Mutations in a minibinder against a Puia dihydroneopterin aldolase/epimerase domain

The target was the dihydroneopterin aldolase/epimerase domain-containing protein from Puia.

Target sequence: MVTVQLHNLLFSGRHGVFKEELATGNTFEVSLDVSYDESGRPFSGLDSIVNYVILFDIIKERMHQPSPLLEKIAEEIILKIRDQYPFVLEVVLSIYKLQAPIGNFQGKAGMTLRKKFTK

Starting binder sequence: PPEVRRSDIKVTERDGVWTLEVADGSIRAKATVDGNELVIDIDVEEDADEDLVERFYEALLEFGEEIAAAQ

A model of the two together, with the target as the first chain:
Amino acid sequence: MVTVQLHNLLFSGRHGVFKEELATGNTFEVSLDVSYDESGRPFSGLDSIVNYVILFDIIKERMHQPSPLLEKIAEEIILKIRDQYPFVLEVVLSIYKLQAPIGNFQGKAGMTLRKKFTK
Amino acid sequence: PPEVRRSDIKVTERDGVWTLEVADGSIRAKATVDGNELVIDIDVEEDADEDLVERFYEALLEFGEEIAAAQ
């Protein structure tokens, strides 16, 4: 089992439903783990492994599109990764708002979405 | 009273940890507030029904607002 990791990526964006977020935007921290079974894979060059530059581009492209639901952002990134690499067995993606405007809550709030794919 | 929970989402709480899960086990979430962080961990199986997943995400948004409002 090989896991490719991109952790603590920072993006600016206008995701969420709160008026303050839509007006000024927020900083989001994204972390990603992509796992696949390397056994039995013929070595055929870069196309047979997961390229973290491609993973970063998938995340970056999606994070530029505003959405009211972080869970939906995470789901779409994960499915795009699986579409790019159909042999992936598990993707774990976290998105955190670093300045969450929730009532009296002063801190970060986020979610982690884990999807397993049974070949 | 929830007129019906066609939602199939069961919510339980123990010691400040909230668990939300669907009856068939295809989606589960665990929500906690730890100091200054609201953390929601979501596990979704590949065979989860797409409409059920979407309704589950909407329920999580509403639920997270309720937890945060209670702090």
């Amino acid at each position: 089992m090989v896991t490719v990791q991109l952790h603590n990526l920072l993006f600016s964006g206008r995701h969420g439903v709160f008026k303050e977020e839509l007006a000024t935007g927020n900083t989001f921290e994204v972390s990603l783990d992509v796992s696949y079974d390397e056994s039995g894979r013929p070595f055929s060059g870069l196309d047979s492994i997961v390229n973290y530059v491609i993973l970063f581009d998938i995340i970056k492209e999606r994070m530029h599109q505003p959405s009211p639901l972080l869970e939906k952002i995470a789901e779409e990134i994960i499915l795009k990764i699986r579409d790019q690499y159909p042999f992936v067995l598990e993707v774990v993606l976290s998105i955190y708002k670093l300045q969450a405007p929730i009532g009296n809550f002063q801190g970060k709030a986020g979610m982690t979405l884990r999807k397993k794919f049974t070949k | 009273p929830p007129e019906v929970r066609r939602s199939d989402i069961k919510v339980t709480e123990r010691d400040g940890v909230w668990t939300l899960e669907v009856a068939d086990g295809s989606i589960r979430a665990k929500a906690t507030v730890d100091g200054n962080e609201l953390v929601i961990d979501i596990d979704v199986e590949e065979d989860a029904d797409e409409d059920l997943v979407e309704r589950f995400y909407e329920a999580l948004l509403e639920f997270g607002e309720e937890i945060a409002a209670a702090q």

All structures and effects on binding described here came from computational prediction, not from laboratory experiments.

The first design combined G35R, in a binder loop, with E37T, in the fourth strand. Predicted affinity decreased relative to the starting sequence, which served as the reference. Neither binder could be placed reliably on the target, so no contact explained the decline.

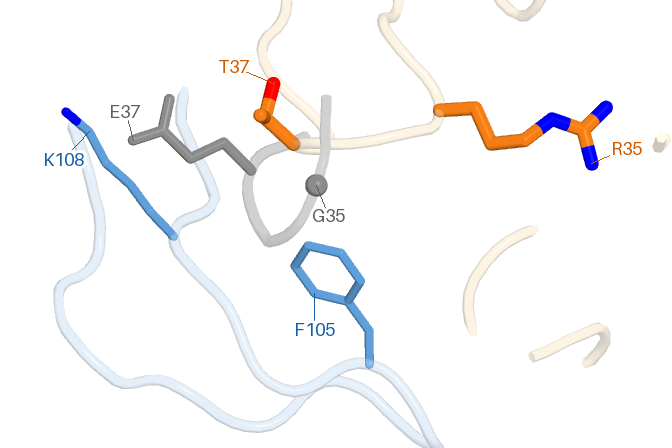
G35R and E37T near target Phe105 and Lys108, with old side chains in gray, new ones in orange and target residues in blue. Throughout, dashed lines are the polar contacts of just the one model drawn; the discussion ignores those that don't recur across predictions.

N36D and E37R, at the same junction of loop and strand, were together predicted to be harmful. They added a negative charge and reversed the neighboring one, but the binding mode stayed uncertain and their effects could not be separated.

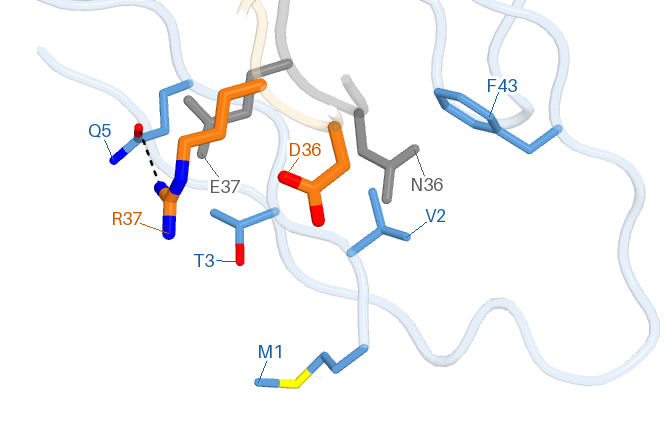
N36D and E37R with target Met1, Val2, Thr3, Gln5 and Phe43, the old binder overlaid on the new pose.

The design pairing E37Q with the helix mutation E54R was expected to be a weaker binder. It too lacked a dependable placement. Every replacement of binder Glu37 so far had come with a second mutation, so the loss of that acid could not be singled out as the cause.

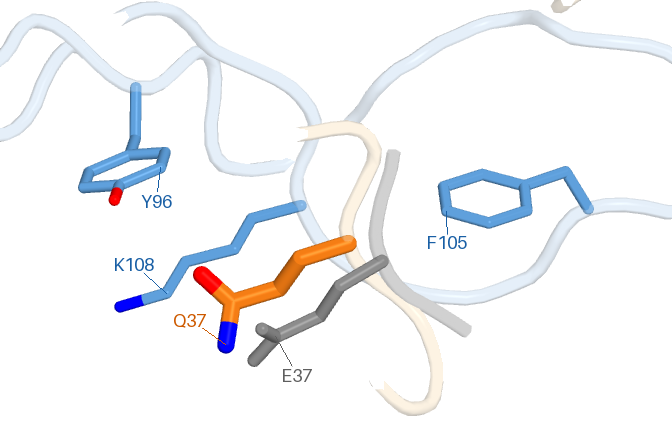
E37Q near target Tyr96, Phe105 and Lys108.

P1G, at the binder's amino terminus, was predicted to be harmless. Exchanging rigid proline for flexible glycine left the complex unresolved, and the mutation was not kept.

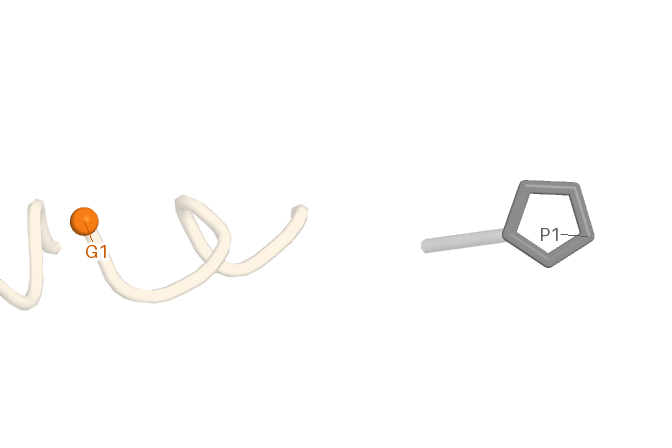
P1G, with the old binder overlaid on the new pose and no target residue close enough to draw.

With R5D, in the binder's opening loop, predicted affinity was essentially unchanged. Reversing this charge did not settle where the binder sat, and the starting sequence remained the reference.

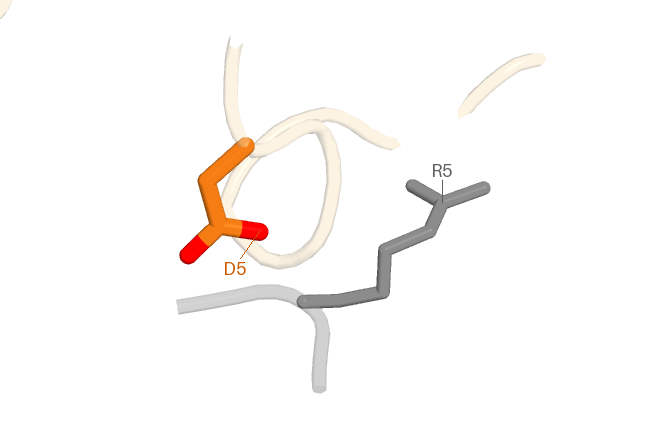
R5D, with the old binder overlaid on the new pose and no target residue nearby.

N36E lowered predicted affinity. Here an acid was introduced at binder position 36 on its own, which suggested that this loop site preferred the neutral asparagine, although the model offered no trustworthy contacts to show why.

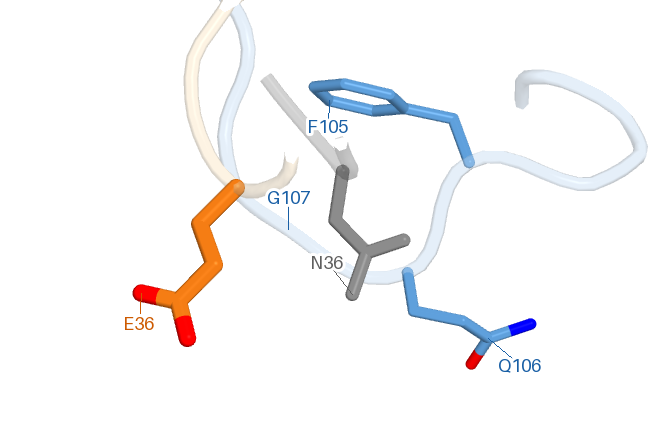
N36E near target Phe105, Gln106 and Gly107.

L38H in the fourth strand and E46A in the following loop were jointly predicted to be harmful. One made a hydrophobic position more polar and the other removed a carboxylate. With the complex still ill defined, either could have been responsible.

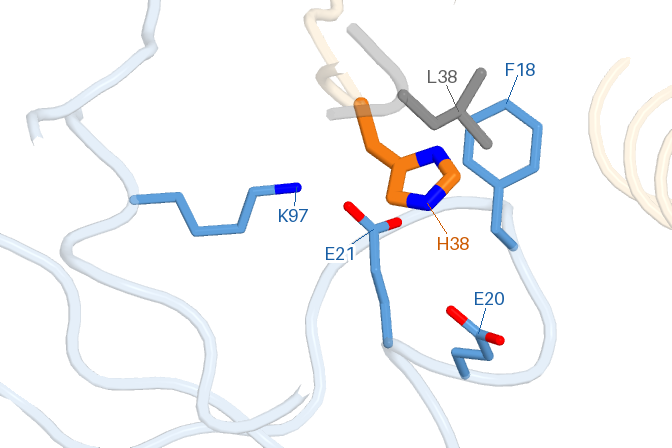
L38H with target Phe18, Glu20, Glu21 and Lys97, the old binder overlaid on the new pose.

A31V and T32A, in the binder's third strand, increased predicted affinity, and this design became the reference. Neither new residue made persistent contact with the target, yet a defined binding mode emerged, in which the binder's fourth strand paired with the target strand running from Lys108 through Arg114. Valine favors strands and may have steadied the binder's sheet, but the two mutations were not tested separately.

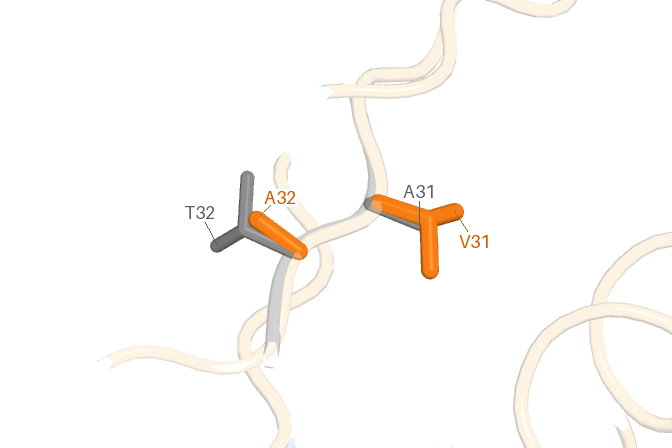
A31V and T32A, with no target residue close enough to draw.

I42G, in the fourth strand, caused a large decrease in predicted affinity. Binder Ile42 had rested against target Glu71 and Leu113 while its backbone hydrogen-bonded to Thr112 and Arg114. With glycine, the model could no longer place the binder reliably. Glycine retains the backbone bonding groups, so the likely causes were the lost hydrophobic packing and a more flexible strand.

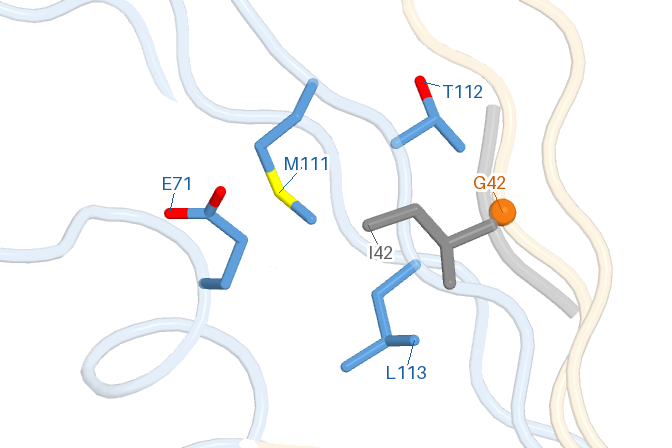
I42G beside target Glu71, Met111, Thr112 and Leu113.

The design carrying L38F was expected to be a weaker binder. Leu38 had lain against target Ala109, with backbone hydrogen bonds to target Lys108 and Gly110. Phenylalanine left the binding mode uncertain, perhaps because its broad, rigid ring suited this site less well than leucine did.

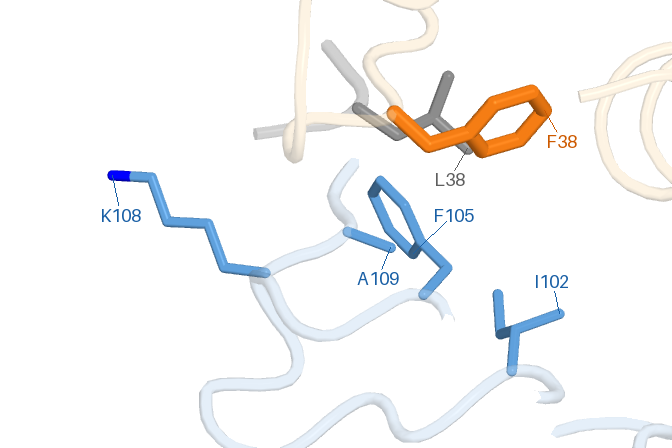
L38F among target Ile102, Phe105, Lys108 and Ala109.

V39S, one position along the strand, was predicted to be helpful and was carried into the reference. Like valine, serine only grazed target Tyr96 and Gly110. The gains appeared elsewhere: binder Glu37 now lay against target Tyr96 and hydrogen-bonded to it, and binder Glu46 formed a hydrogen bond to target Thr118. The smaller, polar side chain may have let the strand seat more favorably.

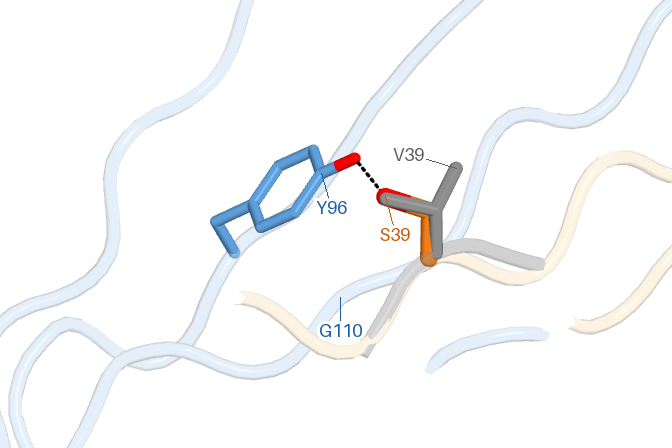
V39S beside target Tyr96 and Gly110.

A68L, in the binder's helix, left predicted affinity about the same and was not retained. Alanine already touched target Ile102 and Phe105, and leucine met the same residues. This hydrophobic patch apparently had room for a larger group without rewarding it.

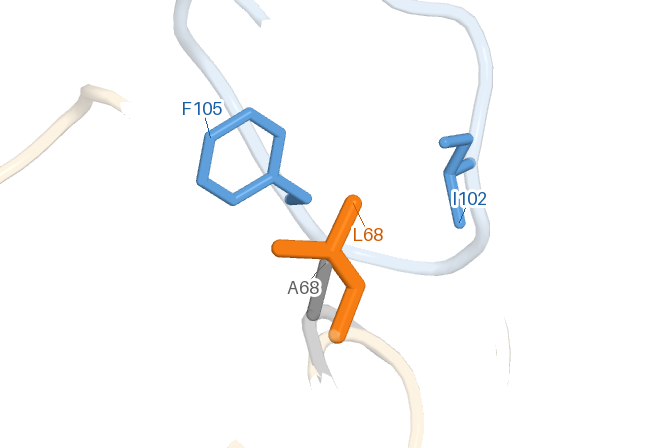
A68L beside target Ile102 and Phe105.

L38F was then combined with the helix mutation E65S, and predicted affinity decreased. This time binder Phe38 kept the strand pairing and the contact with target Ala109, and also reached target Phe105, while binder Ala68 lost its own contact with Phe105. Ser65 gave up the packing that glutamate had made against target Phe18 and Ile102. The ring may have displaced the helix from this patch, but the shorter serine could also have contributed.

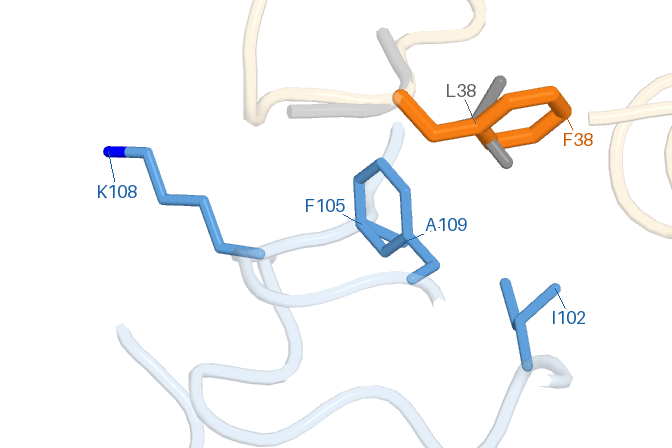
L38F with target Ile102, Phe105, Lys108 and Ala109.

E46D, in the loop after the fourth strand, was predicted to be harmless and was not adopted. The shorter acid stayed against target Phe117 but lost the hydrogen bonds that glutamate had made to target Thr118, including its backbone. Those bonds evidently added little, possibly because water competes well near the end of a chain.

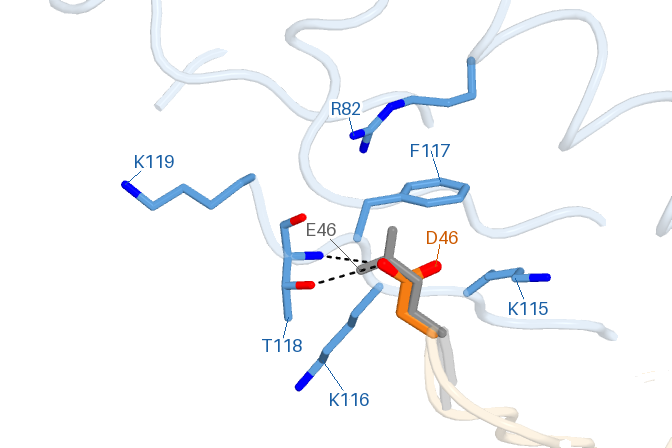
E46D with target Arg82, Lys115, Lys116, Phe117, Thr118 and Lys119.

Predicted affinity held steady with D41N, and the reference stayed as it was. Both aspartate and asparagine at this fourth-strand position merely brushed target Thr112, which suggested that the charge mattered little there.

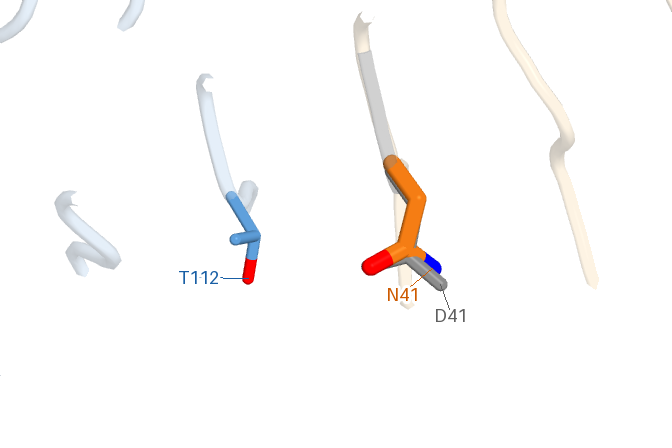
D41N beside target Thr112.

V22K, in the binder's second strand, produced a large increase in predicted affinity and gave the new reference. Neither valine nor lysine had lasting contact with the target. However, binder Val44 and Glu46 gained backbone hydrogen bonds to target Lys116, extending the strand pairing, and binder Ser39 settled against target Tyr96. The effect was presumably transmitted through the binder's fold, though the contacts did not show how.

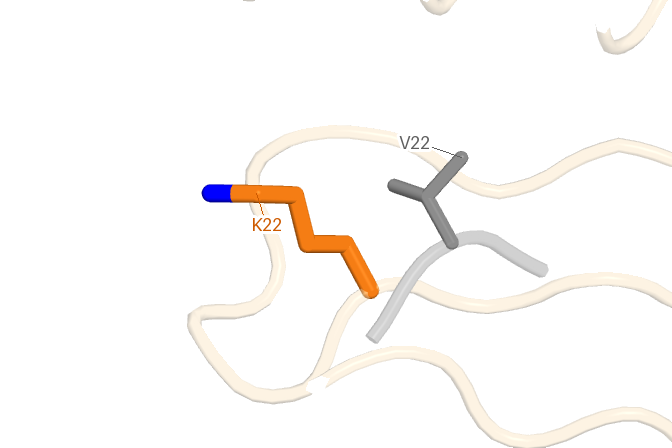
V22K, with no target residue close enough to draw.

The design with S7P, in the opening loop, was expected to be a much weaker binder. Position 7 stayed clear of the target with either residue, but binder Val44 and Glu46 lost their backbone bonds to target Lys116, and Glu46 lost a salt bridge to target Arg82. Proline restricts the backbone and lacks an amide hydrogen, so it may have distorted the fold supporting this end of the interface.

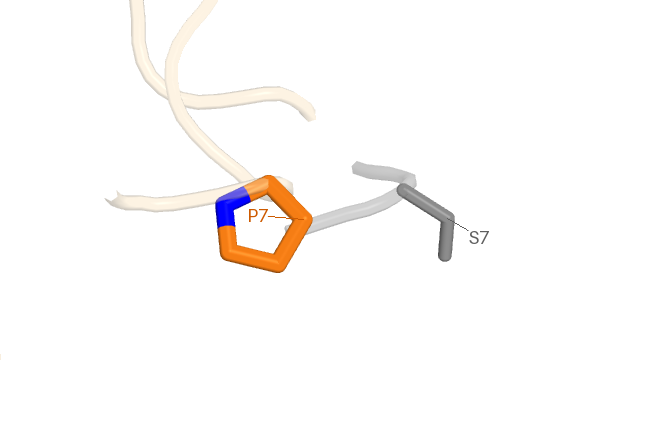
S7P, with the old binder overlaid on the new pose and no target residue nearby.

A59V, in the helix, was predicted to be very harmful. Neither residue engaged the target, yet binder Ser39 left target Tyr96, Val44 lost its backbone bond to target Lys116, and Glu46 lost its salt bridge to target Arg82. Valine is bulkier than alanine and less suited to a helix, so a disturbance of the binder's own packing was a plausible cause.

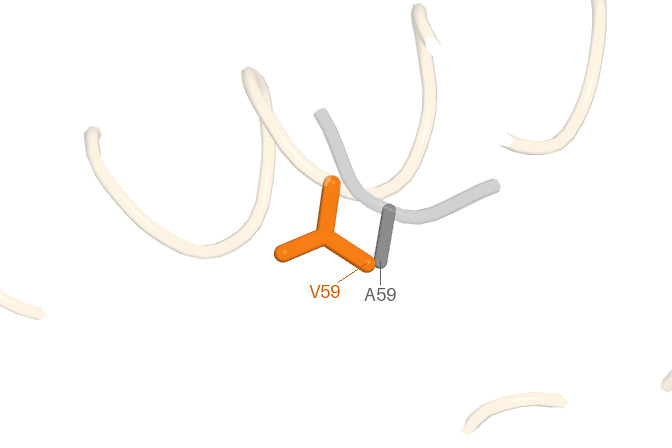
A59V, with no target residue close enough to draw.

The best design overall carried V22K, A31V, T32A and V39S. It had a confidently modelled interface and was expected to be a much stronger binder than the starting sequence.

Final binder sequence: PPEVRRSDIKVTERDGVWTLEKADGSIRAKVAVDGNELSIDIDVEEDADEDLVERFYEALLEFGEEIAAAQ

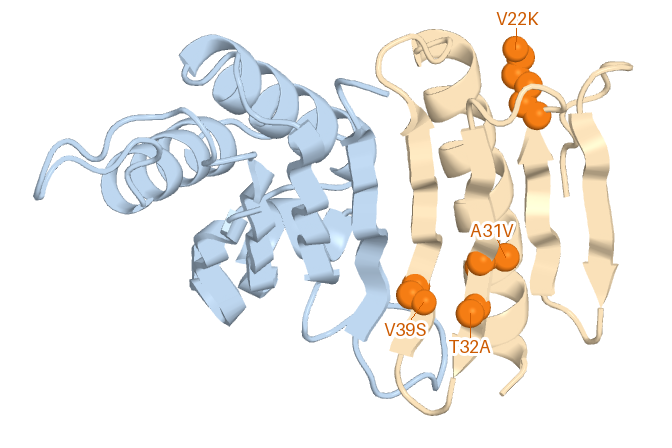
The final complex, with the target in pale blue, the binder in pale orange and side chains that differ from the start as orange spheres.

The predictions favored, above all, a binder strand paired along the target from Lys108 to Lys116, through the backbones of binder Asn36, Leu38, Ile40, Ile42, Val44 and Glu46. Aliphatic side chains suited its core: Leu38 on target Ala109, Ile40 on Met111, Ile42 on Leu113, and Val44 on Leu113 and Lys115. Polar residues completed the strand's contacts, with binder Glu37 and a small Ser39 at target Tyr96, and the acids Asp43 and Glu46 forming salt bridges to target Arg114 and Arg82. Position 41 accepted either an acid or an amide.

The binder's helix supplied a second surface. Its Val53, Glu54, Tyr57 and Glu58 covered the region of target Leu69 and Glu71, with Tyr57 also reaching Met111. Binder Glu65 lay against target Ile102, and alanine was enough at position 68 opposite target Phe105. Binder Glu50 sat close to the like charge of target Glu75, a possible repulsion that went untested.

The predictions disfavored glycine at binder position 42, phenylalanine at 38, glutamate at 36, proline at 7 and valine at 59. They favored Lys22 and the Val31 and Ala32 pair, none of which made steady contact with the target, suggesting that the fold presenting the strand deserved as much care as the contact residues themselves.